Side-chain edits in a nanobody directed at an Emiliania huxleyi CULT domain

The target is a CULT domain-containing protein from Emiliania huxleyi.

Target sequence: LVCAQCGSPISTAEELCTERVDTFARAVYAYELDVLDEEAWCYSATNPSDTRFDVARFRLPADAARACRLRFEGVPTAEHSWFPPFLWSMACCERCRSHLGWAFHREGASTPEFVGLILTHL

Starting nanobody (VHH), numbered sequentially along the chain: QVQLVETGGGLVQPGGSLKLSCAASGSLFRFLTLGWYRQAPGKQRELVATMTSGGRTNSEDSVKGRFTISRDNAKNTVYLQMNSLKPEDTAVYYCNALLHRGPGLIYWGQGTQVTVSS

Predicted complex (target, then binder):
């Protein structure tokens, strides 16, 4: 998958988290979808302004060169998190700064456990 | 997390001008819809002006043509230029920020007093 804005490579099937997350907020609806030729659990999340995002979860690449293609912005916060107990921050394309989704952090962790990427922005 | 700090309030004569500033902390500023609200004594807080992250503005009818909202993304600051001030504009003015690209976070400043009187 690539950034829809600039074409920068972001993720592959290797990073796709296909398993259903154990816990998610009431504003989130989980469903199965074929992503990168794999059936995966995806999430429709709605914020208080009625904006809807369709999100797939990805782990960070082990390869550092590929891992630096996302930029995380903002201090992670648990406020209104779609995947409690994770704290969230903005995830953007490093190359063009387009908003691609959110990084999800355990409290005190130096790196996110996973990113939720907006399917229509890839 | 975003913290908002308003400055620029004060006492001014009718017909005068003031420019309010609201400095925001953090790296999320470019994603925020920014706004100014005001609350006069004994009244409900009311919207004055907003600006989306894309720069689209909206203003309350009673201030159109007199008040202008603007932003400087390099300084993480939103402004309210207030011209032709009237006694009816006397209020505490609050900066507001909303993050639409996420769980819908809402941030408020502490407010700055504007008093328009002879």
């Amino acid at each position: 998958l690539v950034c829809a804005q600039c074409g920068s490579p972001i993720s592959t099937a290797e990073e796709l988290c296909t398993e259903r997350v154990d816990t998610f907020a009431r504003a989130v609806y989980a469903y199965e979808l074929d992503v990168l030729d794999e059936e995966a659990w995806c999430y429709s999340a709605t914020n208080p302004s009625d904006t809807r995002f369709d999100v797939a979860r990805f782990r960070l690449p082990a390869d550092a060169a590929r891992a630096c293609r996302l930029r995380f912005e903002g201090v992670p916060t648990a406020e209104h998190s779609w995947f409690p107990p994770f704290l969230w921050s903005m995830a953007c394309c490093e190359r063009c700064r387009s908003h691609l989704g959110w990084a999800f952090h355990r409290e005190g962790a130096s790196t996110p456990e996973f990113v939720g990427l907006i399917l229509t922005h890839l | 997390q975003v913290q908002l700090v308003e400055t620029g309030g004060g006492l001014v004569q009718p017909g005068g001008s003031l420019k309010l500033s609201c400095a925001a902390s953090g790296s999320l500023f470019r994603f925020l819809t920014l706004g100014w609200y005001r609350q006069a004594p004994g009244k409900q807080r009311e919207l004055v002006a907003t600006m989306t992250s894309g720069g689209r503005t909206n203003s309350e009818d009673s201030v159109k043509g007199r008040f202008t909202i603007s932003r400087d993304n390099a300084k993480n600051t939103v402004y309210l230029q207030m011209n032709s001030l009237k006694p009816e504009d006397t209020a505490v003015y609050y900066c507001n920020a909303l993050l639409h690209r996420g769980p819908g976070l809402i941030y408020w400043g502490q407010g700055t007093q504007v008093t328009v009187s002879s």

All structures here are computed, and so is every verdict on whether an edit strengthens, weakens or maintains binding.

The first candidate changes glycine 104 to asparagine in the nanobody's CDR3. The starting design has no reliably modelled position on the target, so no partners can be assigned to the glycine. The edit is computed to be neutral, and the starting design remains the current lead. The binding mode is still unresolved, which suggests that an amide here cannot settle it alone.

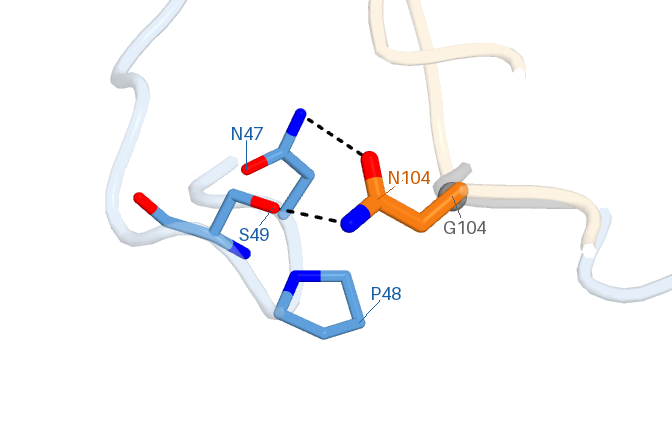
Glycine 104 to asparagine near target Asn47, Pro48 and Ser49, with old side chains in gray, new ones in orange and target residues in blue. These views use one predicted model apiece and draw its polar contacts as dashes; the text goes by what most predictions agree on, which may be fewer bonds.

The second candidate combines arginine 30 to glycine in CDR1 with glycine 102 to threonine and glycine 104 to valine in CDR3, all at positions without established contacts. The combination is predicted to destabilize the complex and is set aside. Its placement is also uncertain, so neither the lost charge nor the branched replacements for glycine can be singled out.

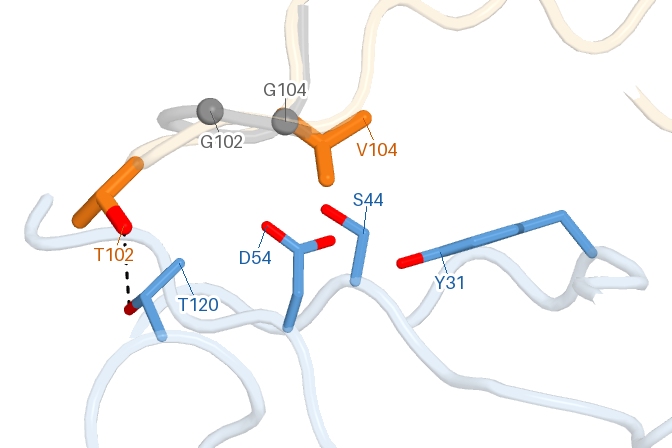
Glycine 102 to threonine and glycine 104 to valine, with the old binder overlaid on the new pose and target Tyr31, Ser44, Asp54 and Thr120 drawn.

Arginine 30 to serine is tried alone, with the arginine's partners still unknown. This edit is computed to be unfavorable and is dropped. No dependable structure explains the result, although it hints that the arginine's length or positive charge is useful.

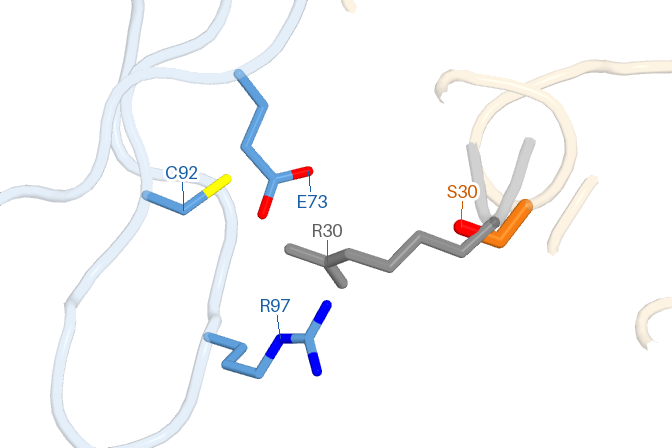
Arginine 30 to serine beside target Glu73, Cys92 and Arg97.

In CDR3, leucine 99 to phenylalanine puts an aromatic ring at another position without defined contacts. Predicted stability is essentially unchanged, and the current lead stands. The added hydrophobic bulk leaves the orientation as uncertain as before.

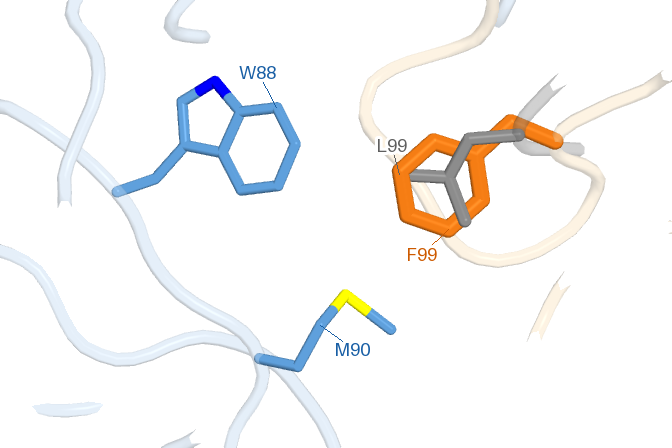
Leucine 99 to phenylalanine beside target Trp88 and Met90.

Leucine 99 to tyrosine replaces the same residue with a ring bearing a hydroxyl. This too is computed to be neutral and is not kept. With no trustworthy complex, neither aromatic result says much about how a ring would fit at a formed interface.

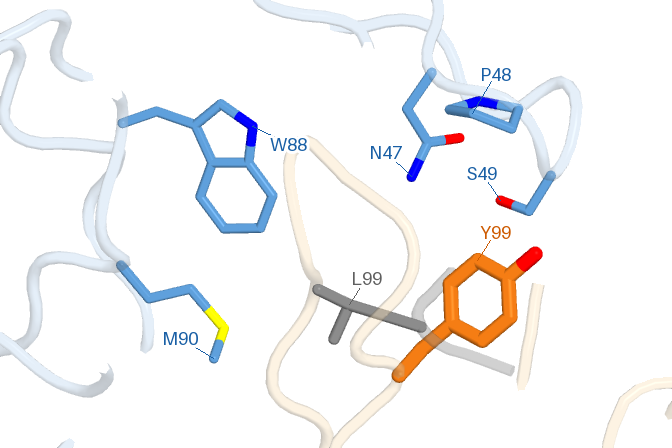
Leucine 99 to tyrosine with target Asn47, Pro48, Ser49, Trp88 and Met90.

The next candidate changes phenylalanine 31 to tryptophan in CDR1, where the phenylalanine has no assignable partners. The edit is predicted to stabilize the complex, and this candidate becomes the current lead. A defined binding mode now appears, in which Trp31 lies against target Glu73, Met90, Cys92 and His99 and hydrogen-bonds to Glu73. The indole probably suits this partly polar patch because it offers both a broad surface and an NH donor, which phenylalanine lacks.

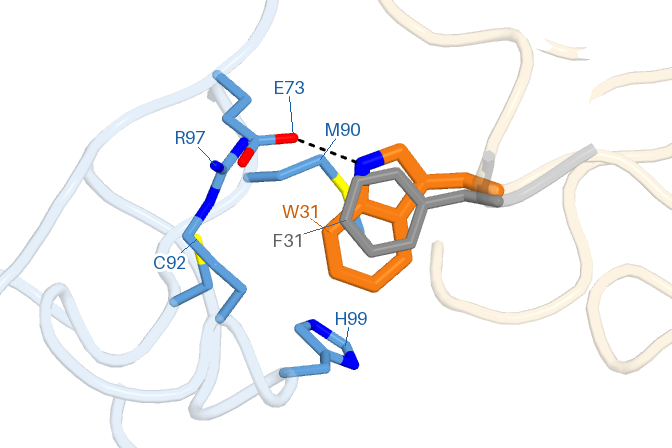
Phenylalanine 31 to tryptophan among target Glu73, Met90, Cys92, Arg97 and His99.

Leucine 105 to methionine alters a CDR3 residue that rests against target Glu79, His80 and Trp88. The exchange is predicted to leave stability about the same, so leucine stays. Methionine reaches the same residues, suggesting that either medium-sized hydrophobic chain can cover this surface.

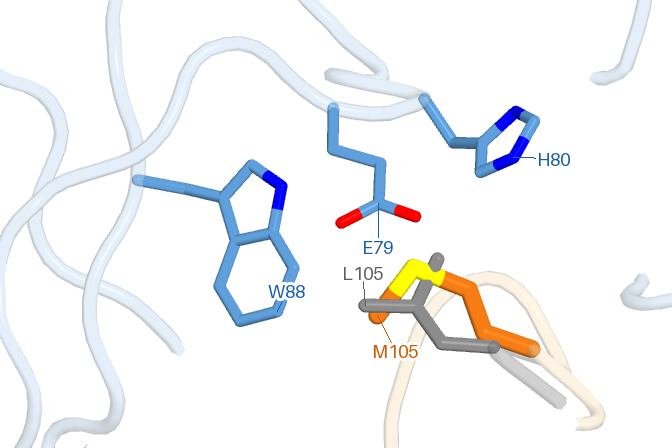
Leucine 105 to methionine against target Glu79, His80 and Trp88.

Arginine 101 to glutamine is then paired with glycine 104 to asparagine. In the current lead, Arg101 contacts and hydrogen-bonds to target His99, and its backbone bonds to target Trp102, while Gly104 only grazes target Asn47 and Pro48. The pair is computed to be favorable, and both edits are carried forward. Gln101 gives up the hydrogen bond to His99 but keeps the other contacts. Asn104 hydrogen-bonds to target Asn47 and Ser49 and leans on Pro48, and the nanobody's Pro103 gains contact with target Trp82. An amide plausibly suits that polar target loop, but its earlier neutral result came before Trp31 was present, and the credit here cannot be divided.

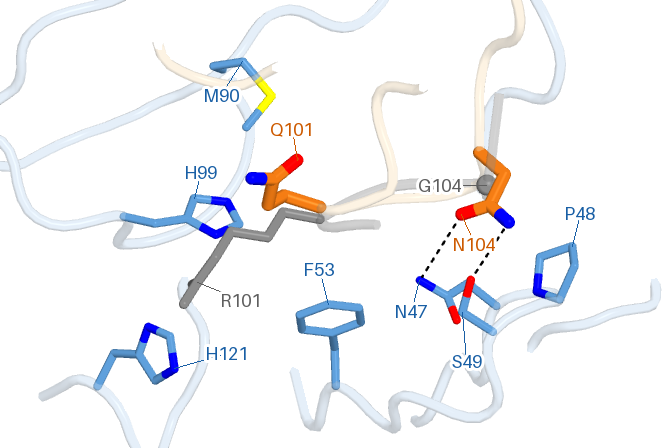
Arginine 101 to glutamine and glycine 104 to asparagine with target Asn47, Pro48, Ser49, Phe53, Met90, His99 and His121.

The following candidate carries histidine 100 to leucine and proline 103 to serine. His100 bonds through its backbone to target Asn47, and Pro103 nestles against target His80, Trp82 and Trp88. Together the edits are predicted to destabilize the complex severely, and both are discarded. The nanobody no longer has a defined placement. Serine would lack proline's rigidity and its nonpolar ring against the aromatic cluster, though the leucine may also contribute.

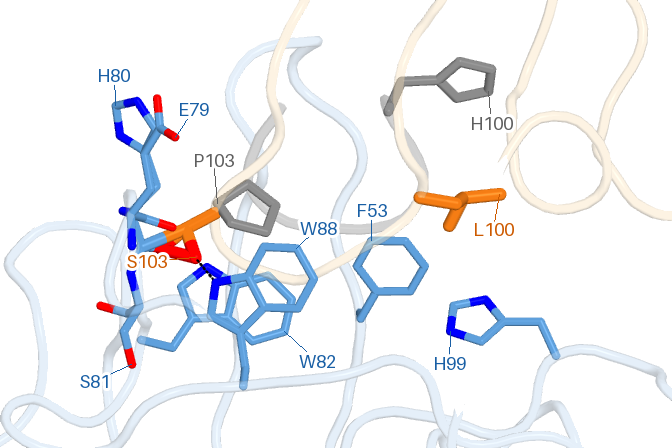
Histidine 100 to leucine and proline 103 to serine with target Phe53, Glu79, His80, Ser81, Trp82, Trp88 and His99.

Leucine 99 to isoleucine rearranges a side chain that now sits against target Trp88 and Met90. The change is computed to be strongly unfavorable, so leucine is retained. No reliable binding mode survives. Since the isomers are similar in size and hydrophobicity, shape is the likely cause: branching next to the backbone may disturb the loop or its fit.

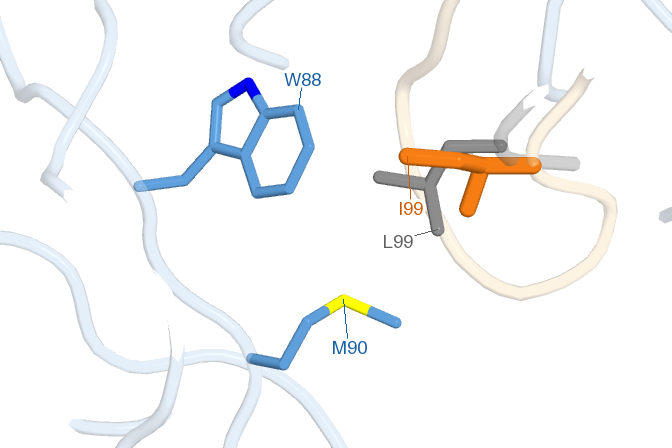
Leucine 99 to isoleucine beside target Trp88 and Met90.

Serine 27 to valine, glutamine 101 to threonine and glycine 102 to glutamate are made together. Ser27, in CDR1, just brushes target Gly74. Gln101 touches target His99 and makes a backbone bond to target Trp102, while the backbone of the nanobody's Gly102 bonds to target Asn47. Marked destabilization is predicted, and the current lead is unchanged. The model cannot place this candidate with confidence. Branching at 101 or a side chain at 102 could disrupt the backbone bonds, but no edit is isolated.

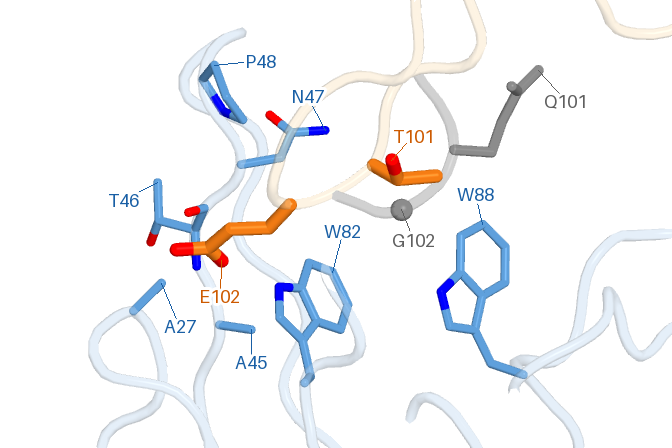
Glutamine 101 to threonine and glycine 102 to glutamate, overlaid on the earlier pose with target Ala27, Ala45, Thr46, Asn47, Pro48, Trp82 and Trp88.

Histidine 100 to aspartate changes a residue whose steady link to the target is its backbone hydrogen bond to Asn47. The edit is computed to be favorable and enters the current lead. Asp100 keeps that bond and adds no other, so the contacts do not explain the gain. A short polar side chain may simply be easier to accommodate beside this target loop.

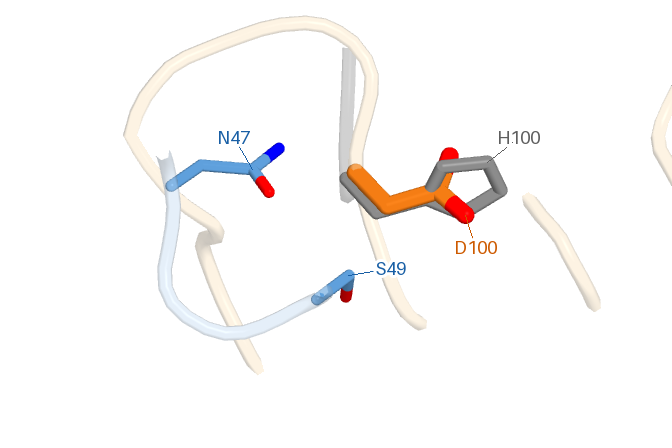
Histidine 100 to aspartate beside target Asn47 and Ser49.

Another candidate combines arginine 30 to proline, leucine 99 to alanine and asparagine 104 to aspartate. Arg30 forms a salt bridge with target Glu73 and, despite their like charges, lies against target Arg97 and hydrogen-bonds to its backbone. Leu99 covers target Trp88 and Met90, and Asn104 engages target Asn47, Pro48 and Ser49. The set is predicted to destabilize the complex greatly and is not adopted. The binding mode becomes indeterminate, perhaps because a salt bridge, hydrophobic bulk and an amide donor are all removed at once.

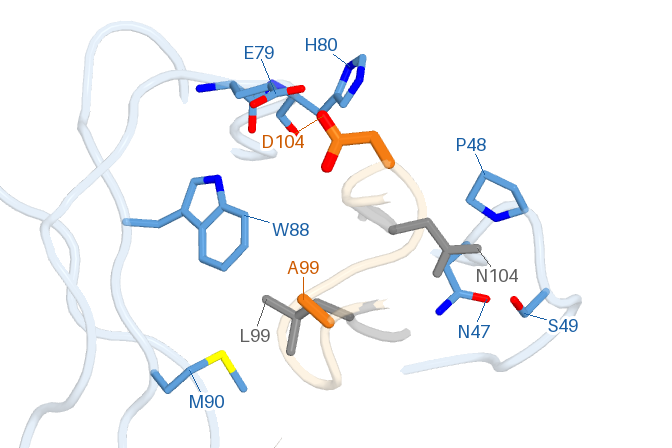
Leucine 99 to alanine and asparagine 104 to aspartate, overlaid on the earlier pose with target Asn47, Pro48, Ser49, Glu79, His80, Trp88 and Met90.

Serine 27 to lysine accompanies arginine 30 to glycine in the next candidate. The serine has only a glancing contact with target Gly74, whereas the arginine engages target Glu73 and Arg97. This pairing is computed to be highly unfavorable and is dropped. No dependable placement remains. The lysine could be harmful in itself, and its charge apparently cannot stand in for that of Arg30.

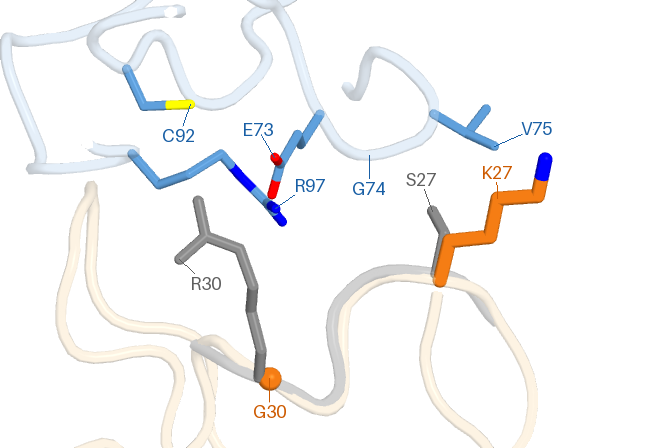
Serine 27 to lysine and arginine 30 to glycine, overlaid on the earlier pose with target Glu73, Gly74, Val75, Cys92 and Arg97.

Also in CDR1, leucine 28 to tryptophan is combined with arginine 30 to asparagine. Leu28 rests on target Gly74, and Arg30 again starts with its links to target Glu73 and Arg97. A large destabilization is predicted, so neither edit is kept. Trp28 extends from Gly74 to target Trp88 and Met90, but the nanobody's Leu99 loses its contact with Met90, and Asn30 has no persistent partner. The new ring may compete with Leu99, while asparagine is uncharged and probably too short to do the arginine's work.

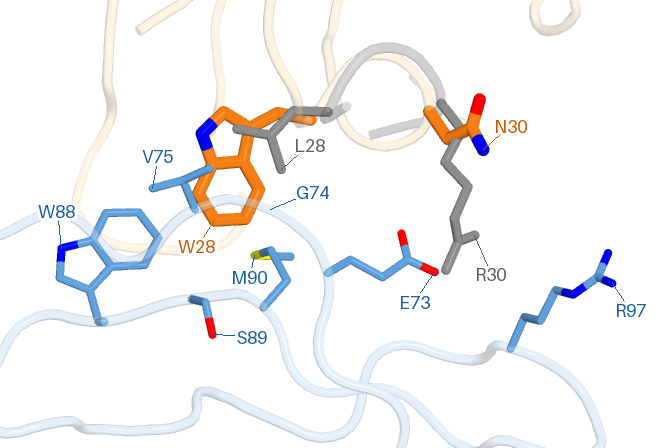
Leucine 28 to tryptophan and arginine 30 to asparagine with target Glu73, Gly74, Val75, Trp88, Ser89, Met90 and Arg97.

A further candidate brings together leucine 32 to phenylalanine in CDR1, asparagine 58 to lysine in CDR2 and asparagine 104 to arginine in CDR3. Only Asn104 steadily touches the target, at Asn47, Pro48 and Ser49. These edits are predicted to stabilize the complex, and all three pass into the current lead. Arg104 keeps the Pro48 contact and the Ser49 hydrogen bond but loses the bond to Asn47, while the nanobody's Asp100 gains hydrogen bonds to both Asn47 and Ser49. This rearranged polar network may account for the gain. Phe32 and Lys58 make no lasting target contacts, although indirect effects cannot be excluded.

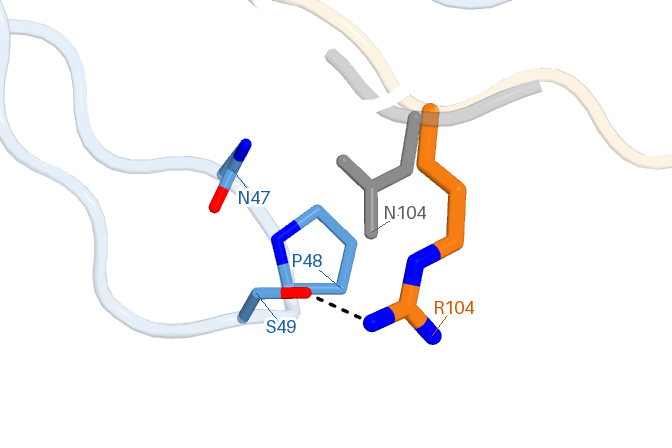
Asparagine 104 to arginine beside target Asn47, Pro48 and Ser49.

Leucine 105 to serine shortens a side chain that now lies against target Glu79 and Trp88. The edit is computed to be very unfavorable, and leucine is kept. Ser105 scarcely reaches Glu79 and no longer meets Trp88. The nanobody's Leu99 also loses target Met90, although Gln101 regains contact with target His99. Given that methionine was tolerated, this position seems to need enough hydrophobic bulk to cover Trp88.

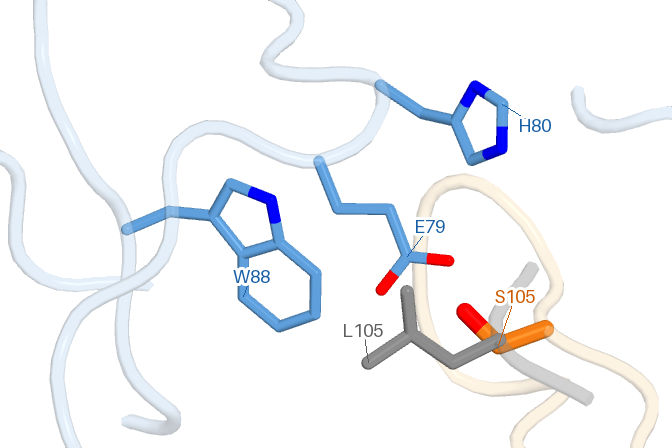
Leucine 105 to serine beside target Glu79, His80 and Trp88.

Proline 103 to tyrosine replaces the ring held against target His80, Trp82 and Trp88. It is predicted to destabilize the complex sharply and is not carried forward. The nanobody loses its defined placement, possibly because tyrosine is too large for this aromatic cluster and does not constrain the backbone as proline does.

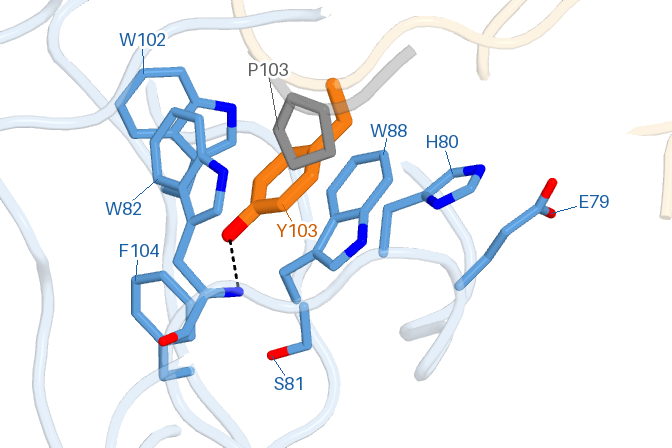
Proline 103 to tyrosine among target Glu79, His80, Ser81, Trp82, Trp88, Trp102 and Phe104.

The best design overall is therefore the current lead, which differs from the start at Trp31, Phe32, Lys58, Asp100, Gln101 and Arg104. It is predicted to form a far more stable complex than the starting nanobody, with moderate confidence in the modelled interface.

Final sequence: QVQLVETGGGLVQPGGSLKLSCAASGSLFRWFTLGWYRQAPGKQRELVATMTSGGRTKSEDSVKGRFTISRDNAKNTVYLQMNSLKPEDTAVYYCNALLDQGPRLIYWGQGTQVTVSS

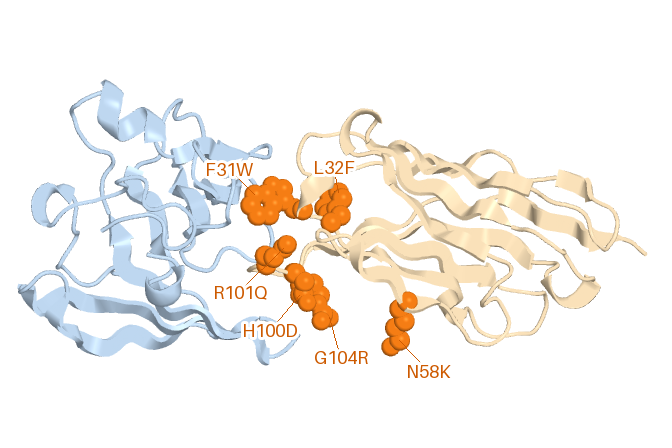
The whole final complex, with the target in pale blue, the nanobody in pale orange and side chains that differ from the start as orange spheres.

The predictions favor a binder that engages this target through CDR1 and CDR3. In CDR1 they favor tryptophan at 31, covering target Met90, Cys92 and His99 while donating a hydrogen bond to Glu73, and a long, positive arginine at 30, reaching the same glutamate and the backbone of Arg97. Binder Ser27 and Leu28 add contacts with target Gly74.

In CDR3 they favor well-fitted nonpolar side chains around target Trp88: leucine at 99, a compact proline at 103, and leucine or methionine at 105. The target's Asn47 to Ser49 loop is best matched by polar partners, with aspartate at 100 and arginine at 104, the latter supported only in combination with other edits. Binder Gln101 and Gly102 supply backbone bonds to target Trp102 and Asn47, respectively.

The predictions argue against isoleucine at 99, tyrosine at 103 and serine at 105, and against giving up Arg30, since every candidate lacking it fares worse. With less certainty, because they were tried only alongside other edits, they also discourage tryptophan at 28, serine at 103 and any side chain at 102.